How can a small helical binder grip a surface that mixes acidic side chains and backbone polar groups with tyrosine, methionine and proline? That is the problem posed by this site on a DUF2247 domain-containing protein from Eubacteriales.

Target sequence: MYKIDIFESINMPIDWYVVYWGIKNKILSVDTAQDYVCRKMEKDKAVSEEELELSWKVDNLIDVLEIIEKIPKFQNNIEENMEKAKEKIRVAIIIFYRKTEKDVAKLFAQIEMIYADFDYPQDMENFISYMPMDDEYILKEHSLEENRSYLLKKLDCYICEQVKKYKLEIE

Starting minibinder, 84 residues: RRRETNDDLRDIFRKLFKEFDERFRRLDDDDDDDDDDDDDDEPRERLEEQAEEVRDGFQELAGLDPDDDEVDELFDEALRLLDQ

Co-folded model of the target and the binder:
Amino acid sequence: MYKIDIFESINMPIDWYVVYWGIKNKILSVDTAQDYVCRKMEKDKAVSEEELELSWKVDNLIDVLEIIEKIPKFQNNIEENMEKAKEKIRVAIIIFYRKTEKDVAKLFAQIEMIYADFDYPQDMENFISYMPMDDEYILKEHSLEENRSYLLKKLDCYICEQVKKYKLEIE
Amino acid sequence: RRRETNDDLRDIFRKLFKEFDERFRRLDDDDDDDDDDDDDDEPRERLEEQAEEVRDGFQELAGLDPDDDEVDELFDEALRLLDQ
């Protein structure tokens, strides 16, 4: 399970939809809700009664999710905001593995798992080795080393686009 | 032209992978009452092997016309395997 640091380390903006979706799908640890509230309070931001309750150590997944569902801002445009949350989490995890996994084969094994786990998002398909490329490149016609270099370039182009879209900070 | 045909192939592959995921989900639902390790592994292992074979087959189809008989045959074979 990941922690809130995957978002903060790259300046990805998050909200309760990200926290909720991540916990519900067992991608983010349950204590992420407490971490998020505590960081809001450290910045002197107003918190609701529901958010204050989450600032105490709540470690039951069902209880945490039920409290988040009662947060007034959480109840607006739930389906649209869940899709945005899903994308932000996916991008943060992709960048996390790109930064931390130096073995290219293991990196792309993780990328392919993310692609399947997030229901085959089309914007990843340019760096999924078992999908046709969007140009004239055919993986079967090239060496393993050429394919790894090609796919890595495609992944890095994707990340560059996400950096622009979300105004991320990547070190 | 190849970009357009590869986009159509991507749609076909994506639909098929989603069908595999639905079949895995159904297997998990059937296992809820019998939470143990041994008896239910054969159908899941078979489905995992089928998914791997389909992925390998799709790599061979890259660059082909989506209407090519080889694409239709792989897709139909994958669907038959899922219906077993």

All structures and effects described here are model-based predictions, untested by experiment. Each step makes swaps in the running best binder; residues numbered above 100 belong to the target.

## Step 1

What effect do Arg1Ser and Lys18Arg have on affinity for the target?

Prediction: Affinity increases, and both swaps carry forward. In binder helix 1, Arg18 keeps the lysine's salt bridge to target Asp119 and its contact with Tyr120, and adds a hydrogen bond to the Asp119 backbone. Arginine's extra hydrogen-bond donors may help, though the swap is not tested alone. Position 1 has no lasting target contact either way. Elsewhere, binder Phe58 settles against Tyr130 and Met131, while Leu9 and Phe13 loosen from Pro132.

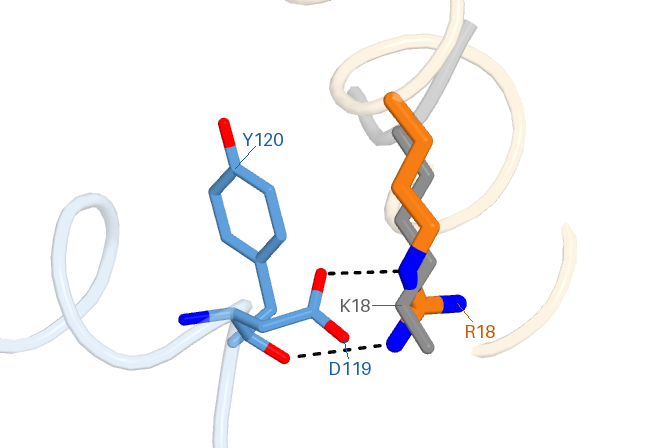
Lys18Arg beside target Asp119 and Tyr120, with the old side chain gray, the new one orange and target residues blue. Only one of the repeated predictions is pictured each time, with dashes for its possible hydrogen bonds; the text goes by what most predictions agree on, which may be fewer bonds.

## Step 2

Do Leu9Met and Arg18Asn impair binding?

Prediction: Yes, severely, and the model finds no reliable bound arrangement. Binder Leu9 only grazes target Pro132, whereas Arg18 engages Asp119 and Tyr120. A short, neutral asparagine cannot keep the salt bridge, making it the likelier cause.

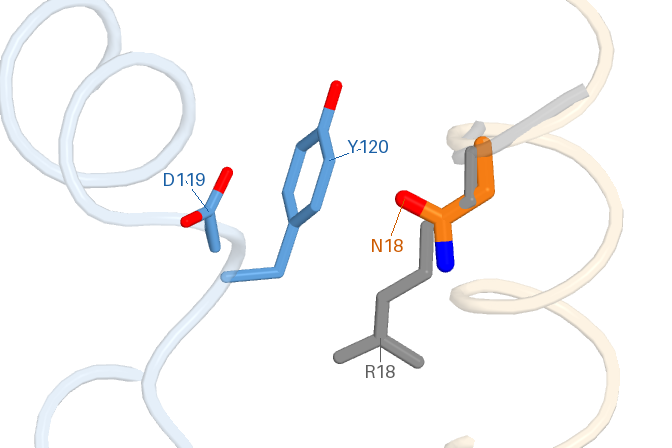
Arg18Asn with target Asp119 and Tyr120.

## Step 3

Is the variant with Arg14Leu and Phe17Trp expected to keep, gain or lose binding?

Prediction: Likely to lose much of it, with no dependable placement on the target. In the running best, Arg14 pairs with target Glu125 and lies against Tyr120 and Gln122, while Phe17 touches Tyr120 and Tyr130. Leucine removes the charge and tryptophan adds bulk; either could be responsible.

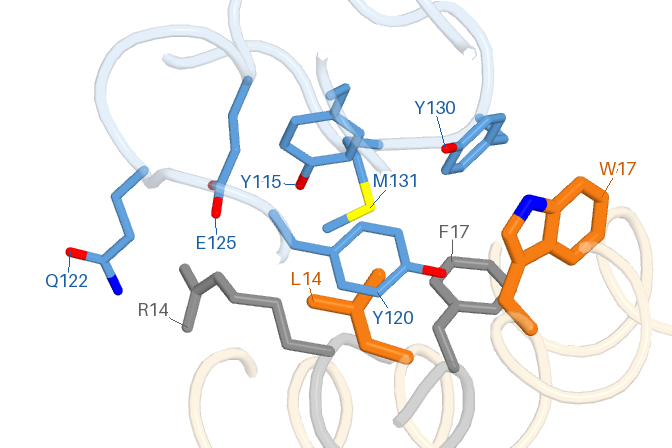
Arg14Leu and Phe17Trp among target Tyr120, Gln122, Glu125 and Tyr130.

## Step 4

How do Phe75Thr and Ala78Met affect affinity?

Prediction: Affinity decreases sharply, and the docking becomes uncertain. Neither original residue, both in binder helix 3, holds a target contact, so the interface offers no explanation. The binder's own packing may be disturbed.

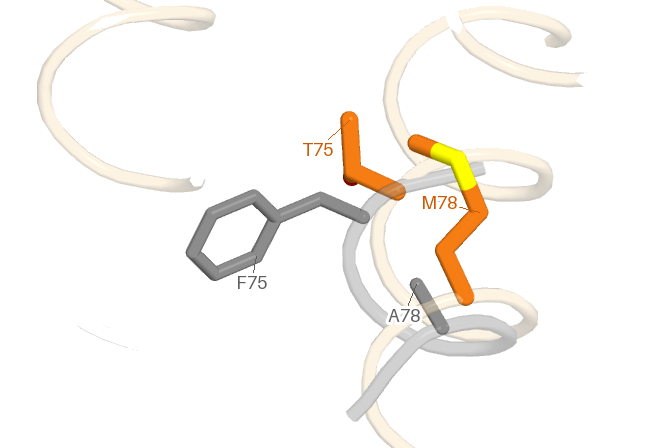
Phe75Thr and Ala78Met, with no target residue near enough to show.

## Step 5

Do Arg10Phe, Phe17Ala and Ala78Met impair binding?

Prediction: Yes, binding is greatly impaired, and no convincing complex emerges. Binder Arg10, in helix 1, makes a salt bridge with target Glu125 and hydrogen bonds to Asn126 and the Pro132 backbone. Phenylalanine can supply none of these. Still, that loss cannot be separated from removing the Phe17 ring or enlarging Ala78.

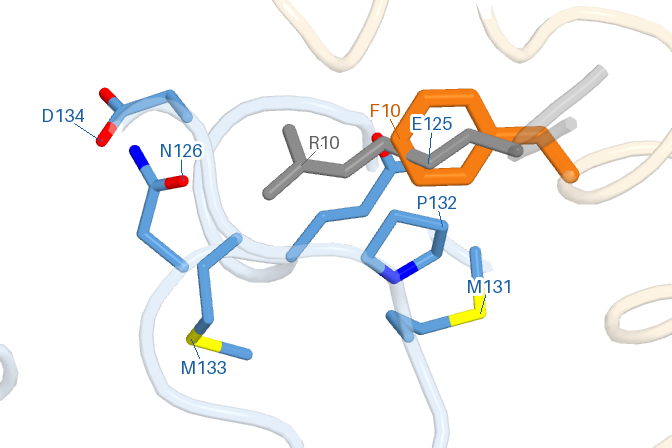
Arg10Phe with target Glu125, Asn126 and Pro132.

## Step 6

Should Asp31Arg, Leu74Phe and Leu81Ala together keep, gain or lose binding?

Prediction: Likely to gain binding, and this becomes the running best. None of these positions, in binder helices 1 and 3, steadily touches the target before or after. Elsewhere, binder Phe13 regains target Pro132 and Phe17 reaches Met131, while Phe58 leaves both. These mixed shifts do not clearly explain the gain, which may be indirect.

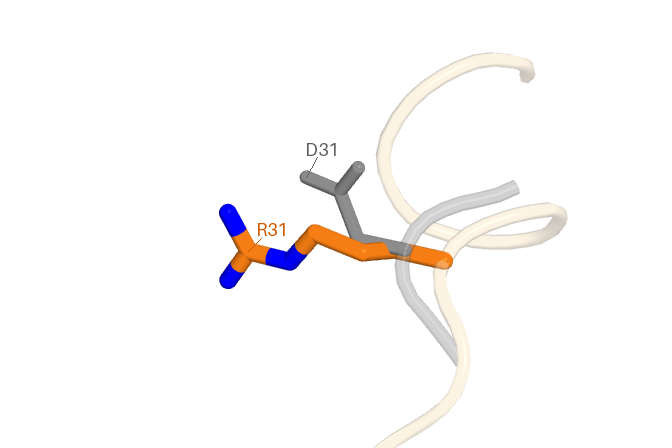
Asp31Arg, with no target residue within drawing range.

## Step 7

What effect do Asp37Pro and Glu77Asn have on affinity?

Prediction: No discernible effect, so the running best stays. Binder positions 37, in a loop, and 77, in helix 3, form no persistent target contact with either side chain, which fits this tolerance.

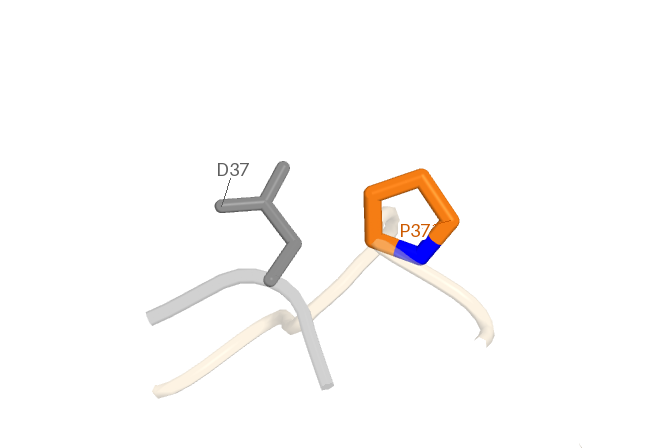
Asp37Pro, with the old binder overlaid on the new pose and no target residue nearby.

## Step 8

Do Arg3Lys, Arg14Pro and Phe17Val impair binding?

Prediction: Yes, heavily, and the binder cannot be placed with confidence. Binder Arg3 merely brushes target Asp134, but Arg14 pairs with Glu125, and Phe17 contacts Tyr120, Tyr130 and Met131. Proline removes that salt bridge and may distort helix 1, although the other swaps could contribute.

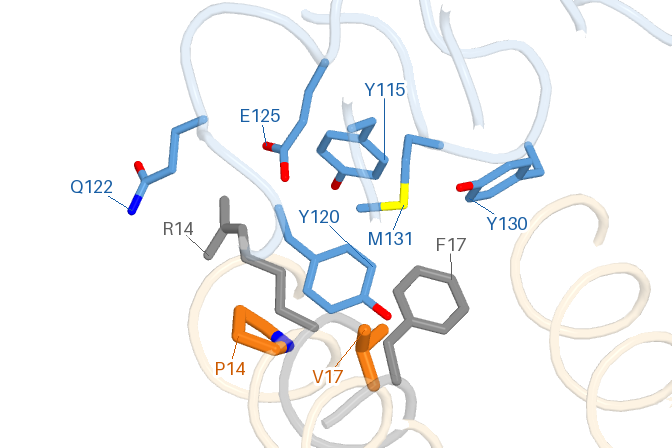
Arg14Pro and Phe17Val overlaid on the earlier pose, near target Tyr120, Glu125, Tyr130 and Met131.

## Step 9

Is the variant with Asp21Leu and Glu60Leu expected to keep, gain or lose binding?

Prediction: Likely to lose a great deal, leaving no trustworthy complex. Binder Asp21 hydrogen-bonds to target Tyr120, and Glu60, in helix 2, pairs with Lys140. Leucine can do neither, which may outweigh any relief of the repulsion between Asp21 and target Asp119.

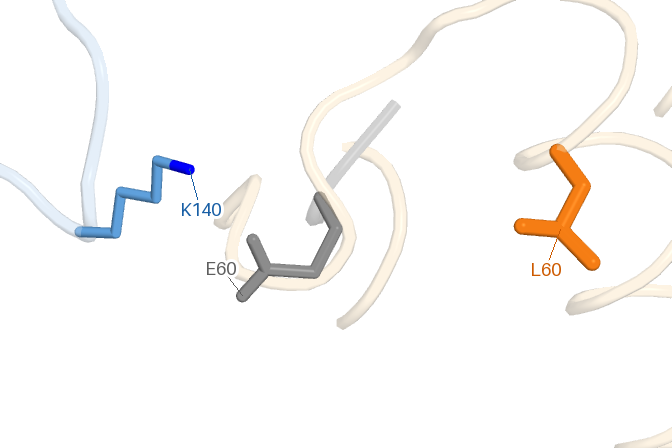
Glu60Leu overlaid on the earlier pose, beside target Lys140.

## Step 10

How do Arg2His, Arg10Val and Asp21Arg affect affinity?

Prediction: Affinity decreases steeply, and the bound position is unresolved. Binder Arg2 only skims the target loop around Glu136. Arginine at 21 might seem to suit target Asp119, but it replaces a hydrogen-bond partner of Tyr120, while valine at 10 forfeits the polar links to Glu125, Asn126 and Pro132. Each swap's share is unknown.

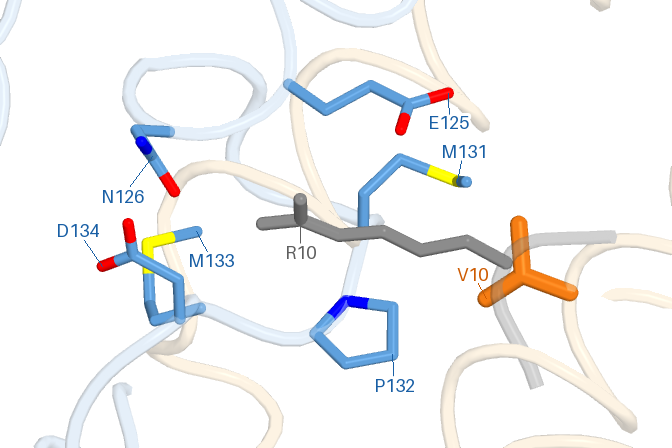
Arg10Val overlaid on the earlier pose, near target Glu125, Asn126 and Pro132.

## Step 11

Do Phe17Ala and Gln59Arg impair binding?

Prediction: No, they improve binding, and both join the running best. Binder Ala17 still touches target Tyr120 but gives up Tyr130 and Met131. In helix 2, Arg59 keeps the glutamine's contact with Tyr130 and adds a hydrogen bond to Ser129, perhaps through its longer reach. Binder Glu60 loses its salt bridge to Lys140. Neither swap can be credited alone, but the ring at 17 appears dispensable here.

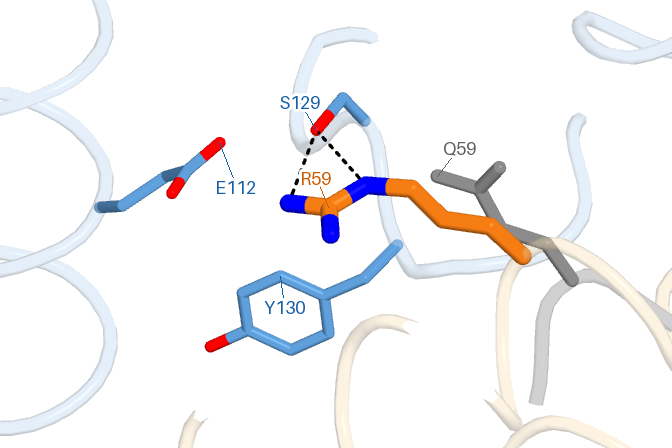
Gln59Arg with target Glu112, Ser129 and Tyr130.

## Step 12

Should Arg3Lys, Ala17Tyr and Arg55Leu together keep, gain or lose binding?

Prediction: Likely to lose much of it, with no settled docking. Binder Arg3 hardly meets target Asp134, Ala17 sits against Tyr120, and Arg55 rests on Tyr130. Tyrosine may crowd position 17, though phenylalanine fits there in earlier designs, or leucine may fail to replace Arg55's contact.

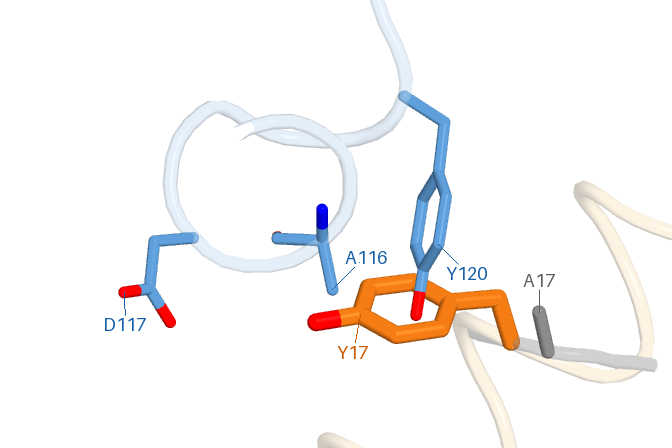
Ala17Tyr overlaid on the earlier pose, near target Ala116, Asp117 and Tyr120.

## Step 13

What effect do Glu77Asn and Leu82Asn have on affinity?

Prediction: Affinity decreases. Neither position in binder helix 3 steadily engages the target before or after, so contacts do not explain it. Because Glu77Asn is tolerated in step 7, suspicion falls on Leu82Asn, which may destabilize the helix.

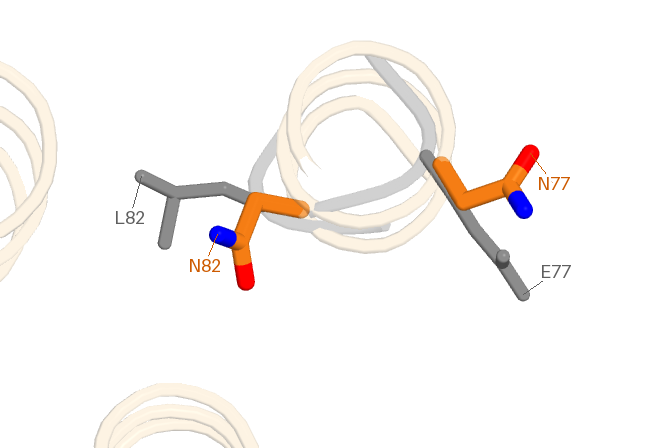
Glu77Asn and Leu82Asn, with no target residue near enough to show.

## Step 14

Do Arg10Phe and Asp21Asn impair binding?

Prediction: Yes, severely, and no reliable complex forms in the model. Asparagine could in principle preserve binder Asp21's hydrogen bond to target Tyr120. Phenylalanine cannot reproduce Arg10's polar bonds, so it is the more probable cause.

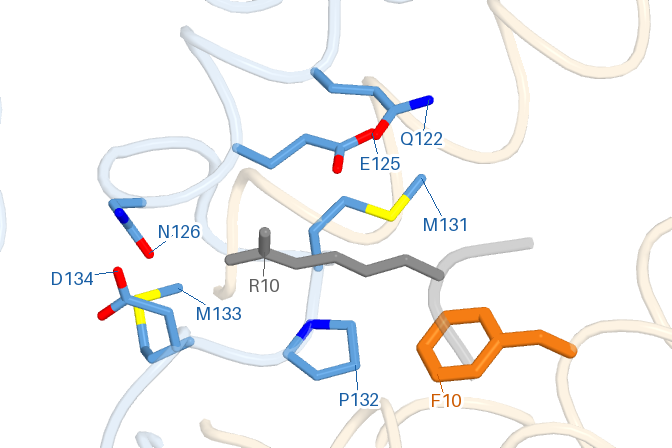
Arg10Phe overlaid on the earlier pose, near target Glu125, Asn126 and Pro132.

## Step 15

Is the variant with Arg10Phe and Glu77Asn expected to keep, gain or lose binding?

Prediction: Likely to lose a great deal, with its placement in doubt. Given the earlier tolerance of Glu77Asn, this suggests that binder Arg10's bonds to target Glu125, Asn126 and Pro132 anchor the interface.

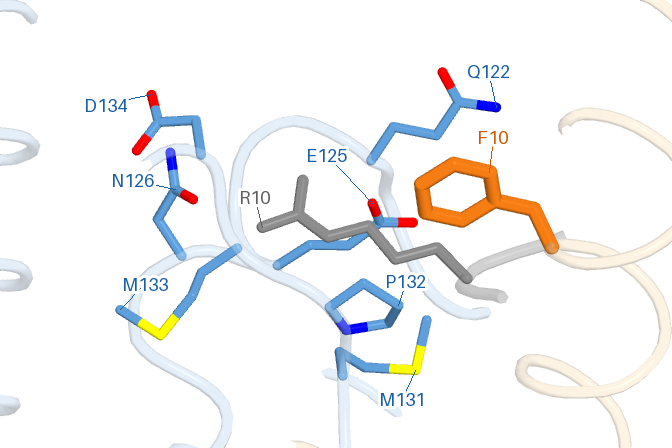
Arg10Phe with target Gln122, Glu125, Asn126 and Pro132.

## What the target wants

The overall best design comes from step 11 and is predicted to bind far better than the start. It carries Arg1Ser, Phe17Ala, Lys18Arg, Asp31Arg, Gln59Arg, Leu74Phe and Leu81Ala.

Final sequence: SRRETNDDLRDIFRKLAREFDERFRRLDDDRDDDDDDDDDDEPRERLEEQAEEVRDGFRELAGLDPDDDEVDEFFDEALRALDQ

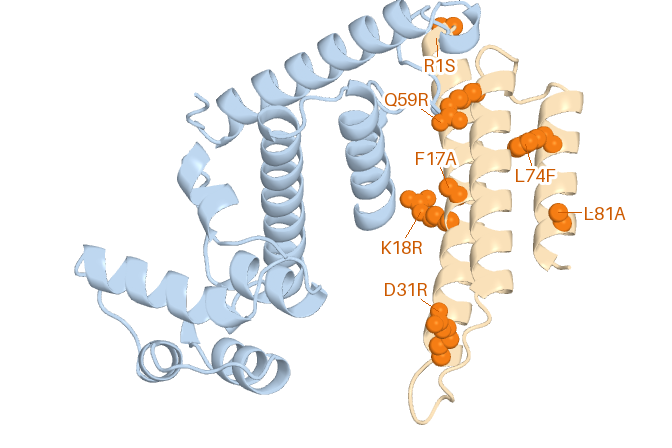
The final complex, with the target pale blue, the binder pale orange and side chains that differ from the start as orange spheres.

The predictions favor arginines along binder helix 1 facing the target's acids: Arg10 and Arg14 at Glu125, Arg18 at Asp119, and Arg2 at Glu136. Arg10 and Arg18 also bond to the target backbone, as does Asn6. Hydrophobic Leu9 and Phe13 cover target Pro132, alanine suffices at 17, and Asp21 hydrogen-bonds to Tyr120. From helix 2, Arg55, Phe58 and Arg59 lay long or aromatic side chains against target Tyr130, with Arg59 also reaching Ser129.

The predictions disfavor uncharged replacements at binder positions 10, 14 and 18, and leucines at 21 and 60 together. They also suggest care with bulk at 17 and with helix 3, where swaps can help or hurt without steady target contact. Since every step combines swaps, these single-position preferences remain inferences.